Target, a DUF5643 domain-containing protein from an unclassified Paraclostridium (possibly just one domain of it): MNGEWVFEFKTDRKDLELDTKSLKLNQSFELGKDETITLKEYRTNALGPNIIYDRNIHNKDLVSYDIKLLGKDNLGNDVEFYLINANENKGKLTLSNLEENLDKNATELKLVPYAAKQPNTSGKMSDDFKKIGDAFTINLNELK

Starting design, a 66-residue minibinder: DRSLFDDIEFSVREDGNIITYRLRLTSSKLSPDDPVTAELRNGRFTVTRGDRTTIIFFDGTIIERN

The two are predicted to dock like this:
Amino acid sequence: MNGEWVFEFKTDRKDLELDTKSLKLNQSFELGKDETITLKEYRTNALGPNIIYDRNIHNKDLVSYDIKLLGKDNLGNDVEFYLINANENKGKLTLSNLEENLDKNATELKLVPYAAKQPNTSGKMSDDFKKIGDAFTINLNELK
Amino acid sequence: DRSLFDDIEFSVREDGNIITYRLRLTSSKLSPDDPVTAELRNGRFTVTRGDRTTIIFFDGTIIERN
């Protein structure tokens, strides 16, 4: 069987820029002895929310981590952010909830940070996530 | 047996202010008539066939679930 599908999605750059709102963050967490990360910004628009963090690498031995922020909104809905890419200076997390965007009425996220060392095997997901910091709150009413 | 799709191609094209996100999928396991749907939300593609979900991030990372 030889199925093929093509999907196209169009958006207007100007509308996205006008729709973008953000708030500043300043929470820091340690990744073992290898790295400190500092959350800097929560950004959102029609394509969904992202959390941007800065990296301070202590150990240059190419240790890579997967990162999750797990918790709930103030309405009791589950919320998960997951690391989608990083370079030597910054990383980006996005919402990983499969079924829906954040609840439009949510005003607060309470999240706990977790990390796992990435496996050496390509295509495998990390399954040894450990808590790396205390719960923290993002107040969505601060979006500008 | 692990992935429903053999090829997953993602591209972005800009024409003035219009940004077009294009996703091309192929499968030797599925027929052309299989009901495969896709959404672009939260900075990613969510591709659904039956109870199987494939999430494709803009950096090429893929997560599959059933």
């Amino acid at each position: 069987m030889n199925g093929e599908w093509v999907f196209e999605f169009k958006t207007d750059r100007k509308d996205l820029e006008l729709d973008t709102k953000s708030l500043k963050l300043n929470q820091s967490f340690e990744l073992g002895k290898d790295e400190t990360i500092t959350l800097k910004e929560y950004r959102t628009n029609a394509l969904g929310p992202n959390i941007i963090y800065d990296r301070n690498i202590h150990n240059k031995d190419l240790v890579s981590y997967d990162i999750k922020l797990l918790g709930k909104d103030n309405l009791g809905n589950d919320v998960e952010f997951y690391l989608i890419n990083a370079n030597e200076n910054k990383g980006k997390l996005t919402l990983s909830n499969l079924e829906e965007n954040l609840d439009k009425n949510a005003t607060e996220l309470k999240l706990v940070p977790y990390a796992a060392k990435q496996p050496n095997t390509s295509g495998k997901m990390s399954d040894d996530f450990k808590k790396i910091g205390d719960a923290f709150t993002i107040n969505l009413n601060e979006l500008k | 047996d692990r992935s429903l799709f053999d090829d997953i191609e993602f591209s972005v094209r800009e024409d003035g202010n219009i940004i077009t996100y294009r996703l091309r999928l192929t499968s030797s396991k599925l027929s052309p008539d299989d009901p495969v749907t896709a959404e672009l939300r939260n900075g990613r593609f969510t591709v659904t066939r039956g109870d199987r979900t494939t999430i494709i991030f803009f950096d090429g990372t893929i997560i599959e679930r059933n």

The site centered on the target's N-terminal strand, from Gly3 to Thr11, and the helical Arg13 just beyond. The binder's second strand paired with it through backbone hydrogen bonds, while binder side chains covered the target's Trp5, Phe7 and Phe9. Nearby lay target Leu16 in a helix, Leu47 in a loop, and a surface running from Ile84 to Thr94. All structures and binding effects here were computed, and none was measured.

Round 1 was G16W/N17D/L40V. In the binder, Gly16 had no steady contact, Asn17 made a backbone hydrogen bond with target Arg13, and Leu40 rested on target Phe9 and Leu47. Predicted affinity rose over the starting design, and all three replacements entered the baseline. Trp16 added a backbone bond to Arg13, Asp17 kept the existing one, and Val40 held only Phe9. An acid beside an arginine may have helped, but no single replacement could be credited.

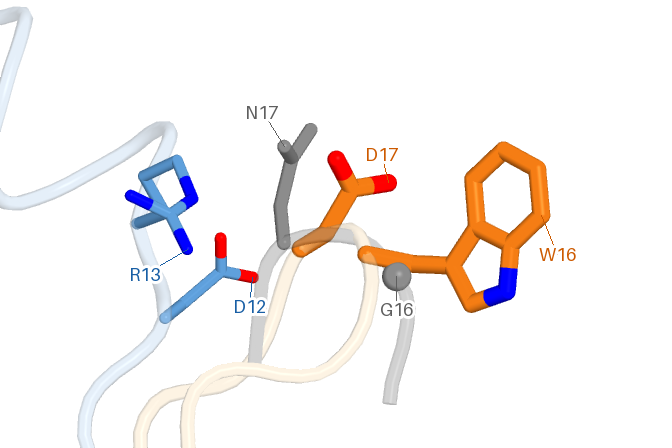
N17D and G16W near target Asp12 and Arg13, with old side chains gray, new ones orange and target residues blue. Only one of the repeated predictions is pictured each time, with dashes for its possible hydrogen bonds; the discussion ignores those that don't recur across predictions.

Round 2 tried I19Y on the binder's pairing strand, where Ile19 bonded to target Thr11 through the backbone. Modelled binding went down, so the baseline stood. Tyr19 kept that bond, hydrogen-bonded to target Arg13 and touched the target's Leu16, Leu18 and Leu47. However, the pose shifted and binder Ile18 left target Lys10. Accommodating the ring may have cost more than its contacts returned.

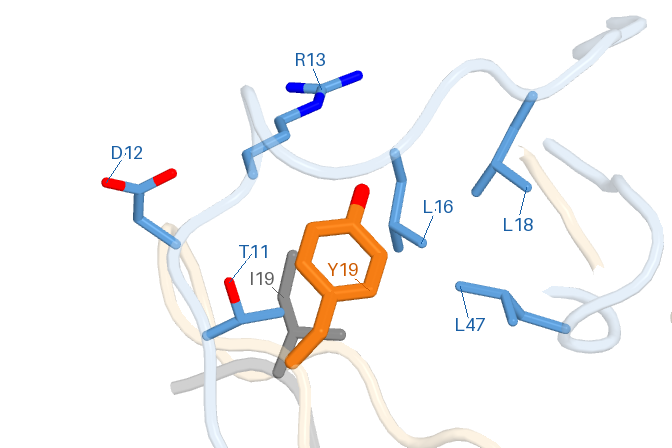
I19Y, old binder overlaid on the new pose, with target Thr11, Arg13, Leu16, Leu18 and Leu47.

Round 3 combined F10W/I18L/E39D. Phe10 had no stable partner, Ile18 lay against target Lys10, and Glu39 grazed target Phe9. The affinity prediction showed no real departure from the baseline, which was kept. Trp10 found no partner either, Leu18 only brushed target Thr11, and Asp39 remained marginal. These conservative changes probably sat too far out to matter.

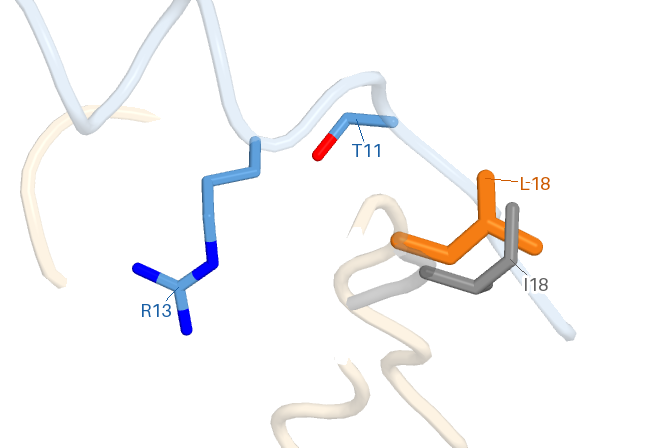
I18L, old binder overlaid on the new pose, with target Thr11 and Arg13.

Round 4 tested I19Y/Y21F. Ile19 paired with target Thr11, while Tyr21 paired with and leaned on target Phe9. With both replacements, the binder was predicted to grip more tightly, and it became the baseline. The pose shifted: Phe21 contacted the target's Phe9, Thr11, Leu16 and Leu47, Tyr19 lay on target Arg13 and Leu47, and binder Trp16 reached target Asn85 and Ala86. Only the hydroxyl at position 21 separated this design from round 2. Removing it plausibly let the ring settle among nonpolar residues without burying a polar group.

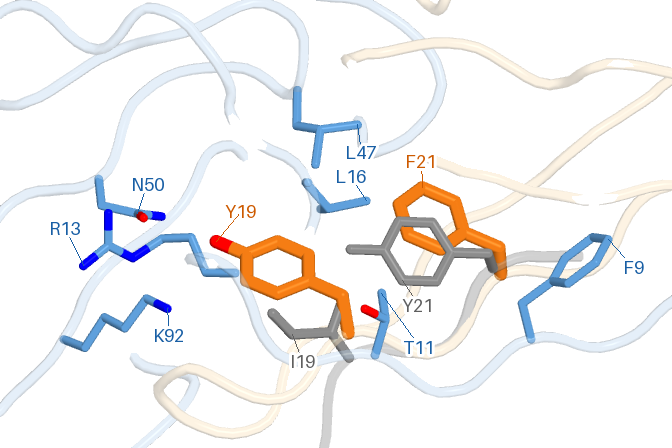
Y21F and I19Y, old binder overlaid on the new pose, with target Phe9, Thr11, Arg13, Leu16 and Leu47.

Round 5 made V12L/T20L. Val12 was just within reach of target Leu47 and Leu98, and Thr20 touched target Glu8. The baseline was predicted to be much the better binder and stayed. Leu12 gained contact with Leu47 and Leu20 turned to target Lys10, but binder Trp16 lost its backbone bonds to target Asn85 and Lys92, and binder Asp17 its salt bridge to target Arg43. The added bulk may have displaced that loop.

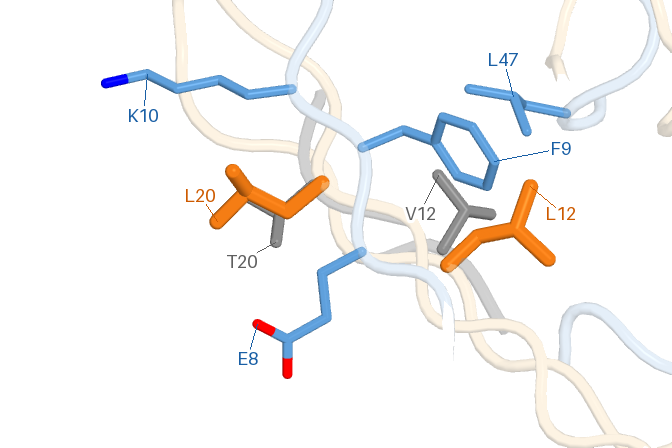
T20L and V12L with target Glu8, Phe9, Lys10 and Leu47.

Round 6 was Y19L/L25Q. Tyr19 covered target Arg13 and Leu47, while Leu25 paired with target Trp5 and sat on Phe7. Computed affinity fell sharply, and the pair was dropped. No reliable pose emerged. Putting a polar amide against Phe7 was a likely liability, though losing the ring at 19 could also have contributed.

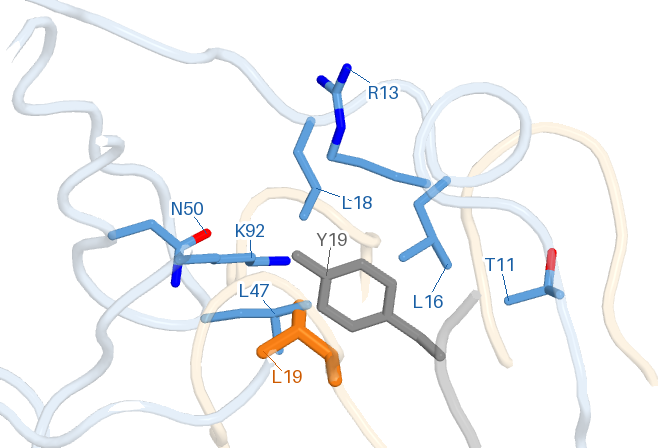
Y19L overlaid on the earlier pose, with target Thr11, Arg13, Leu16 and Leu47.

Round 7 tried D34A, at a binder loop residue whose backbone hydrogen-bonded to target Trp5. Predicted binding stayed put, as did the baseline. Ala34 made the same bond, suggesting that the carboxylate was dispensable.

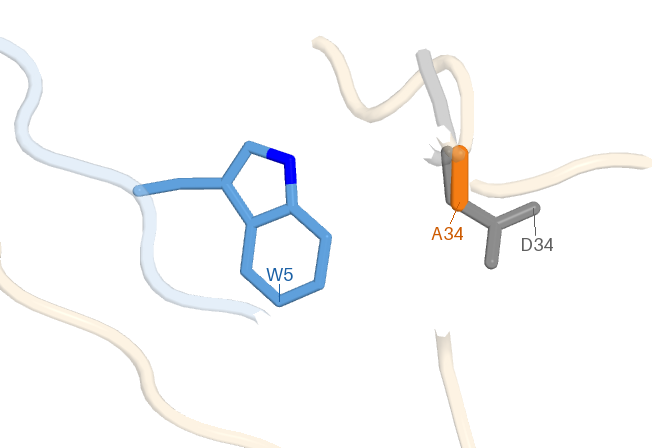
D34A beside target Trp5.

Round 8 tested N42Y. Asn42, in another binder loop, shared a backbone bond with target Leu16. The modelled affinity was essentially unchanged, and Asn42 was retained. Tyr42 preserved the bond and added contact with target Glu17, but binder Gly43 lost its own bond to Leu16. Gain and loss may have cancelled.

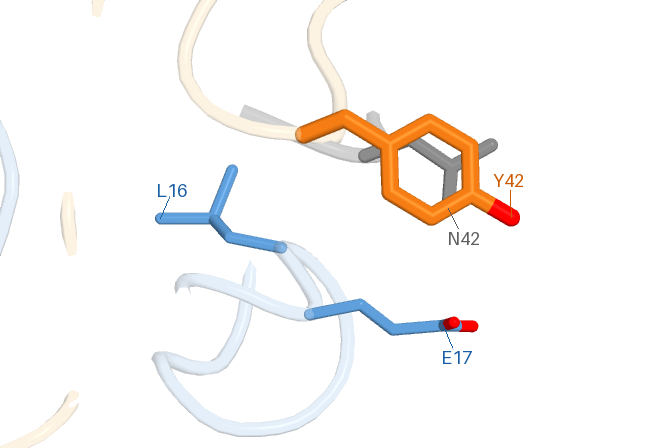
N42Y with target Leu16 and Glu17.

Round 9 combined D15Y/T20P. Asp15 hydrogen-bonded to target Asn85, and Thr20 lay against target Glu8. The variant was expected to hold far more loosely than the baseline and was discarded. The model could not place it with confidence. Proline lacks a backbone NH and fits poorly within a strand, making it the natural suspect, although D15Y was never tested separately.

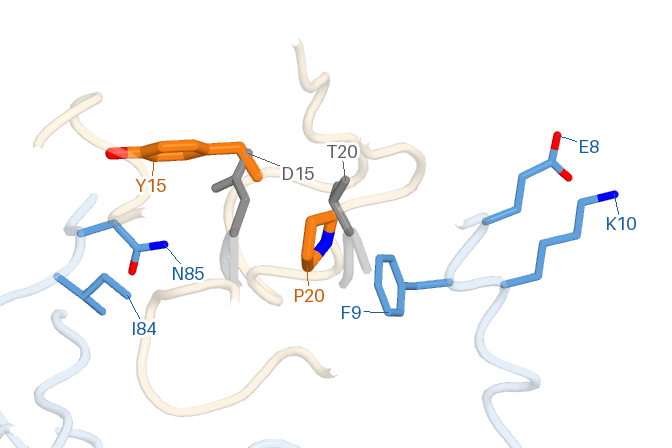
D15Y and T20P with target Glu8, Phe9, Lys10, Ile84 and Asn85.

Round 10 made E14Q. Glu14 had a hydrogen bond to target Asn50 and a salt bridge to target Lys92. In the prediction, the variant outperformed the baseline and replaced it. Gln14 hydrogen-bonded to both residues and also contacted target Ile84. A neutral amide is cheaper to bury than a carboxylate, which may have outweighed the lost charge pairing.

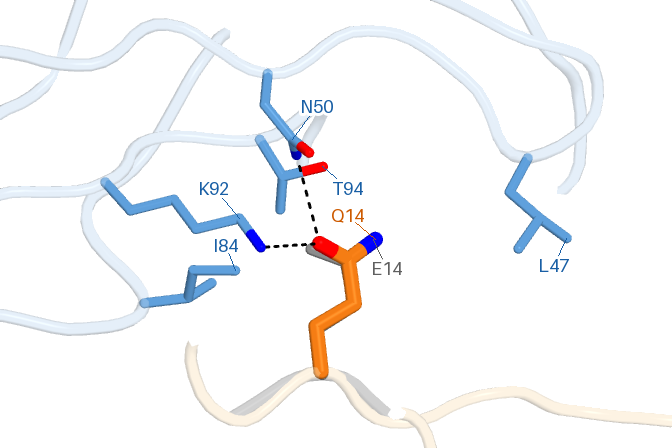
E14Q with target Leu47, Asn50, Ile84, Lys92 and Thr94.

Round 11 was D17A/R24H. Asp17 had a backbone bond to target Arg13 and salt bridges to Arg13 and Arg43, while Arg24 formed a salt bridge with target Glu4 and lay over Val6. Predicted affinity dropped steeply, so neither was kept. Ala17 merely grazed target Thr11 and Asp12, and His24 kept Val6 but offered Glu4 a hydrogen bond in place of the salt bridge. Losing charge pairs at both ends of the strand probably hurt, in unknown proportions.

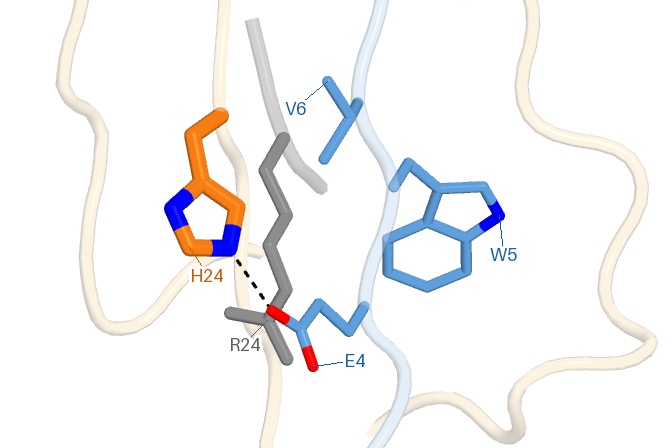
R24H with target Glu4, Trp5 and Val6.

Round 12 tried R22M/T26V. Arg22 touched target Val6 and Glu8, and Thr26, further along the same binder strand, touched target Glu4. Computed binding went up, and both replacements were carried forward. Met22 kept only Glu8, Val26 made just faint contact with target Asn2, Gly3 and Glu4, and binder Thr20 regained contact with Glu8. These contacts did not explain the gain.

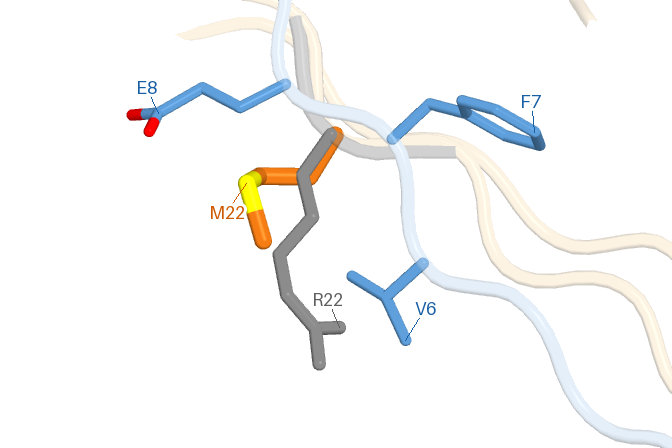
R22M with target Val6, Phe7 and Glu8.

Round 13 tested M22H/L25Y. Met22 rested on target Glu8, and Leu25 paired with target Trp5 while covering Phe7. The affinity prediction showed a large decline, leaving the baseline in place. No trustworthy pose was found. As in round 6, Leu25 had given way to a side chain with a polar group, perhaps unsuitable against Phe7, but both rounds included a second replacement.

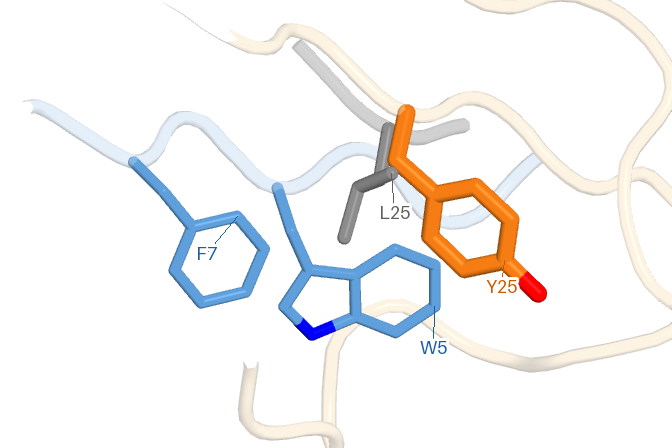
L25Y with target Trp5 and Phe7.

Round 14 combined S27N/S28Y. Ser27 bonded to the backbone of target Gly3 and nestled against Trp5, while Ser28 hardly reached target Asn2. The modelled grip was far weaker than the baseline's, and the serines stayed. The variant had no dependable pose, possibly because larger side chains crowded the end of the paired strand.

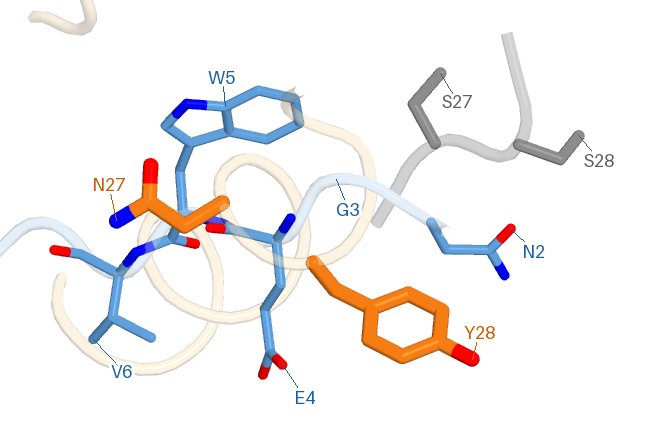
S27N and S28Y overlaid on the earlier pose, with target Asn2 through Val6.

Round 15 made I18W/N42D. Ile18 touched target Lys10, and Asn42 had its backbone bond to target Leu16. The baseline remained the better predicted binder by a wide margin. Trp18 spread over target Lys10, Thr11 and Asp12, but Asp42 sat close to the like charge of target Glu17. Binder residues 42 and 43 both lost their bonds to Leu16, and binder Asp17 lost its salt bridge to target Arg13. Since tyrosine had been tolerated at 42, repulsion was a plausible cause, though the bulky Trp18 could have shared the blame.

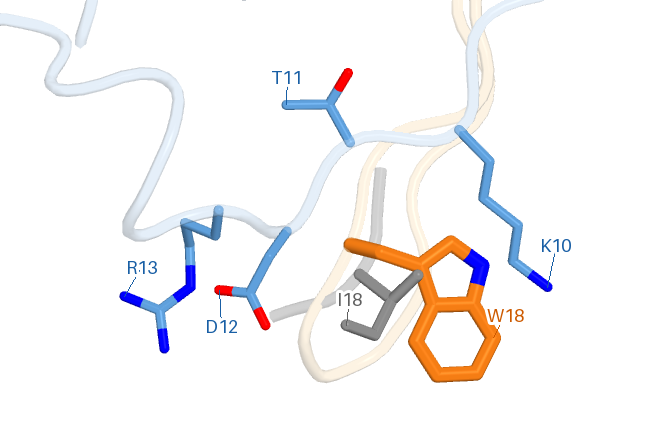
I18W with target Lys10, Thr11, Asp12 and Arg13.

Round 16 was L30Y. Leu30, in the loop after the pairing strand, bonded to the backbone of target Gly3 and lay against Trp5. Predicted affinity was greatly lowered, so Leu30 stayed. The model gave no convincing complex. The space beside Trp5 probably could not take a longer, rigid, hydroxyl-tipped side chain.

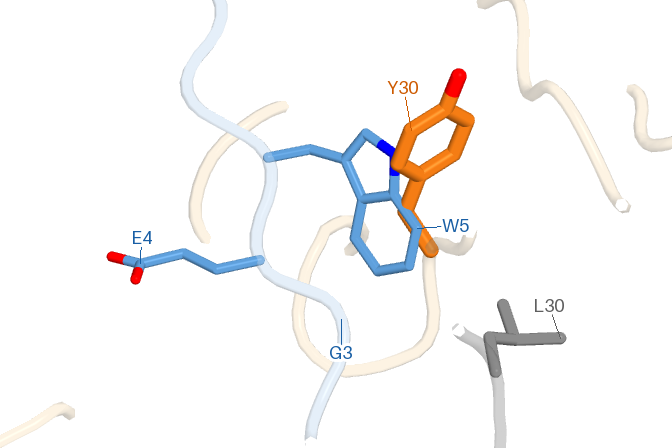
L30Y overlaid on the earlier pose, with target Gly3, Glu4 and Trp5.

Round 17 tried F21Y. Phe21 sat among the target's Phe9, Thr11, Leu16 and Leu47. Computed binding went down heavily, and the replacement was rejected. The complex could no longer be positioned reliably. Together with rounds 2 and 4, this suggested that the pocket had no place for a hydroxyl at 21, at least with Tyr19 alongside.

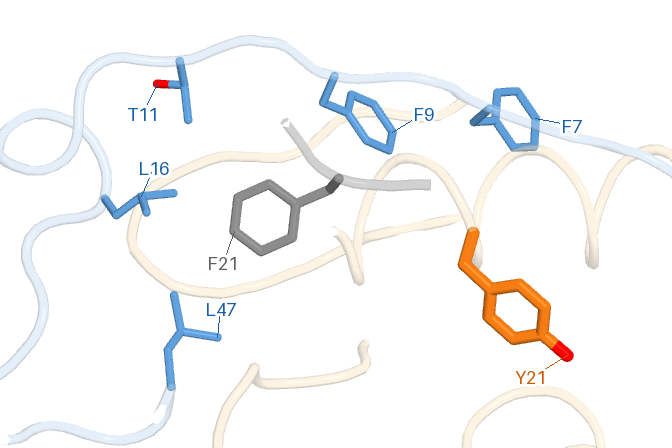
F21Y overlaid on the earlier pose, with target Phe7, Phe9, Thr11, Leu16 and Leu47.

Round 18 tested Q14E/W16G. Gln14 contacted target Asn50, Ile84 and Lys92. Trp16 lay across target Asn85 to Asn87 and Lys90 to Lys92, with backbone bonds to Asn85 and Lys92. The affinity prediction declined sharply, and the baseline held. The pose shifted, both residues turned to target Arg13, and binder Tyr19 and Phe21 lost contact with target Leu47 and Leu16, respectively. Trp16 had probably anchored the newer pose, but the return of Glu14, already less favored in round 10, likely contributed too.

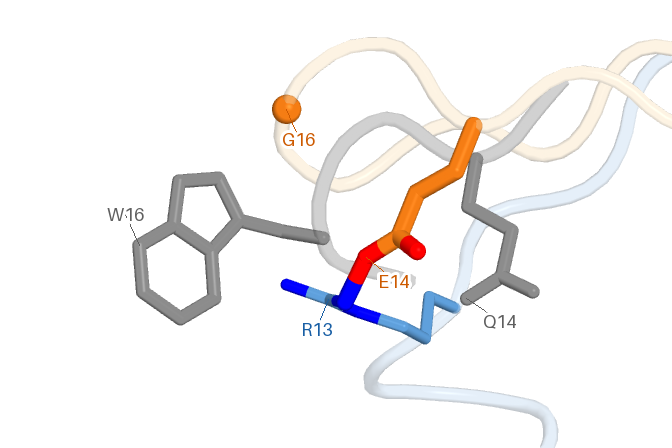
W16G and Q14E, old binder overlaid on the new pose, with target Arg13.

The best design overall came from round 12 and carried E14Q/G16W/N17D/I19Y/Y21F/R22M/T26V/L40V. It had a confidently modelled interface and was predicted to bind far better than the start.

Final sequence: DRSLFDDIEFSVRQDWDIYTFMLRLVSSKLSPDDPVTAEVRNGRFTVTRGDRTTIIFFDGTIIERN

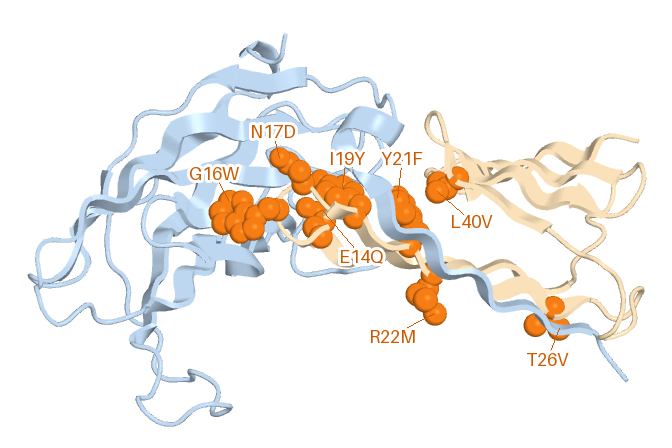
The whole final complex, target pale blue and binder pale orange, with side chains changed from the start as orange spheres.

For this target, the predictions favored an unbroken binder strand pairing with target Gly3 through Thr11, backed by nonpolar side chains. That meant Phe21 in the pocket formed by target Phe9, Leu16 and Leu47, with Tyr19 beside it, Leu23 and Leu25 on target Phe7, and Leu30 and a small Ser27 against target Trp5. They also favored a neutral amide at binder position 14, between target Asn50 and Lys92. The preferred designs had a large aromatic at 16 over the target's Asn85 to Lys92 surface, an acid at 17 facing target Arg13 and a base at 24 facing target Glu4, though these were only tested in combinations.

Binder positions 10, 34 and 39 looked tolerant of the changes tried. The clearest things to avoid were tyrosine at 30 and tyrosine at 21 alongside Tyr19. On weaker evidence from paired replacements, the predictions also disfavored polar groups at 25, proline in the pairing strand, extra bulk at 12, 20, 27 or 28, and an acid at 42 next to the target's Glu17.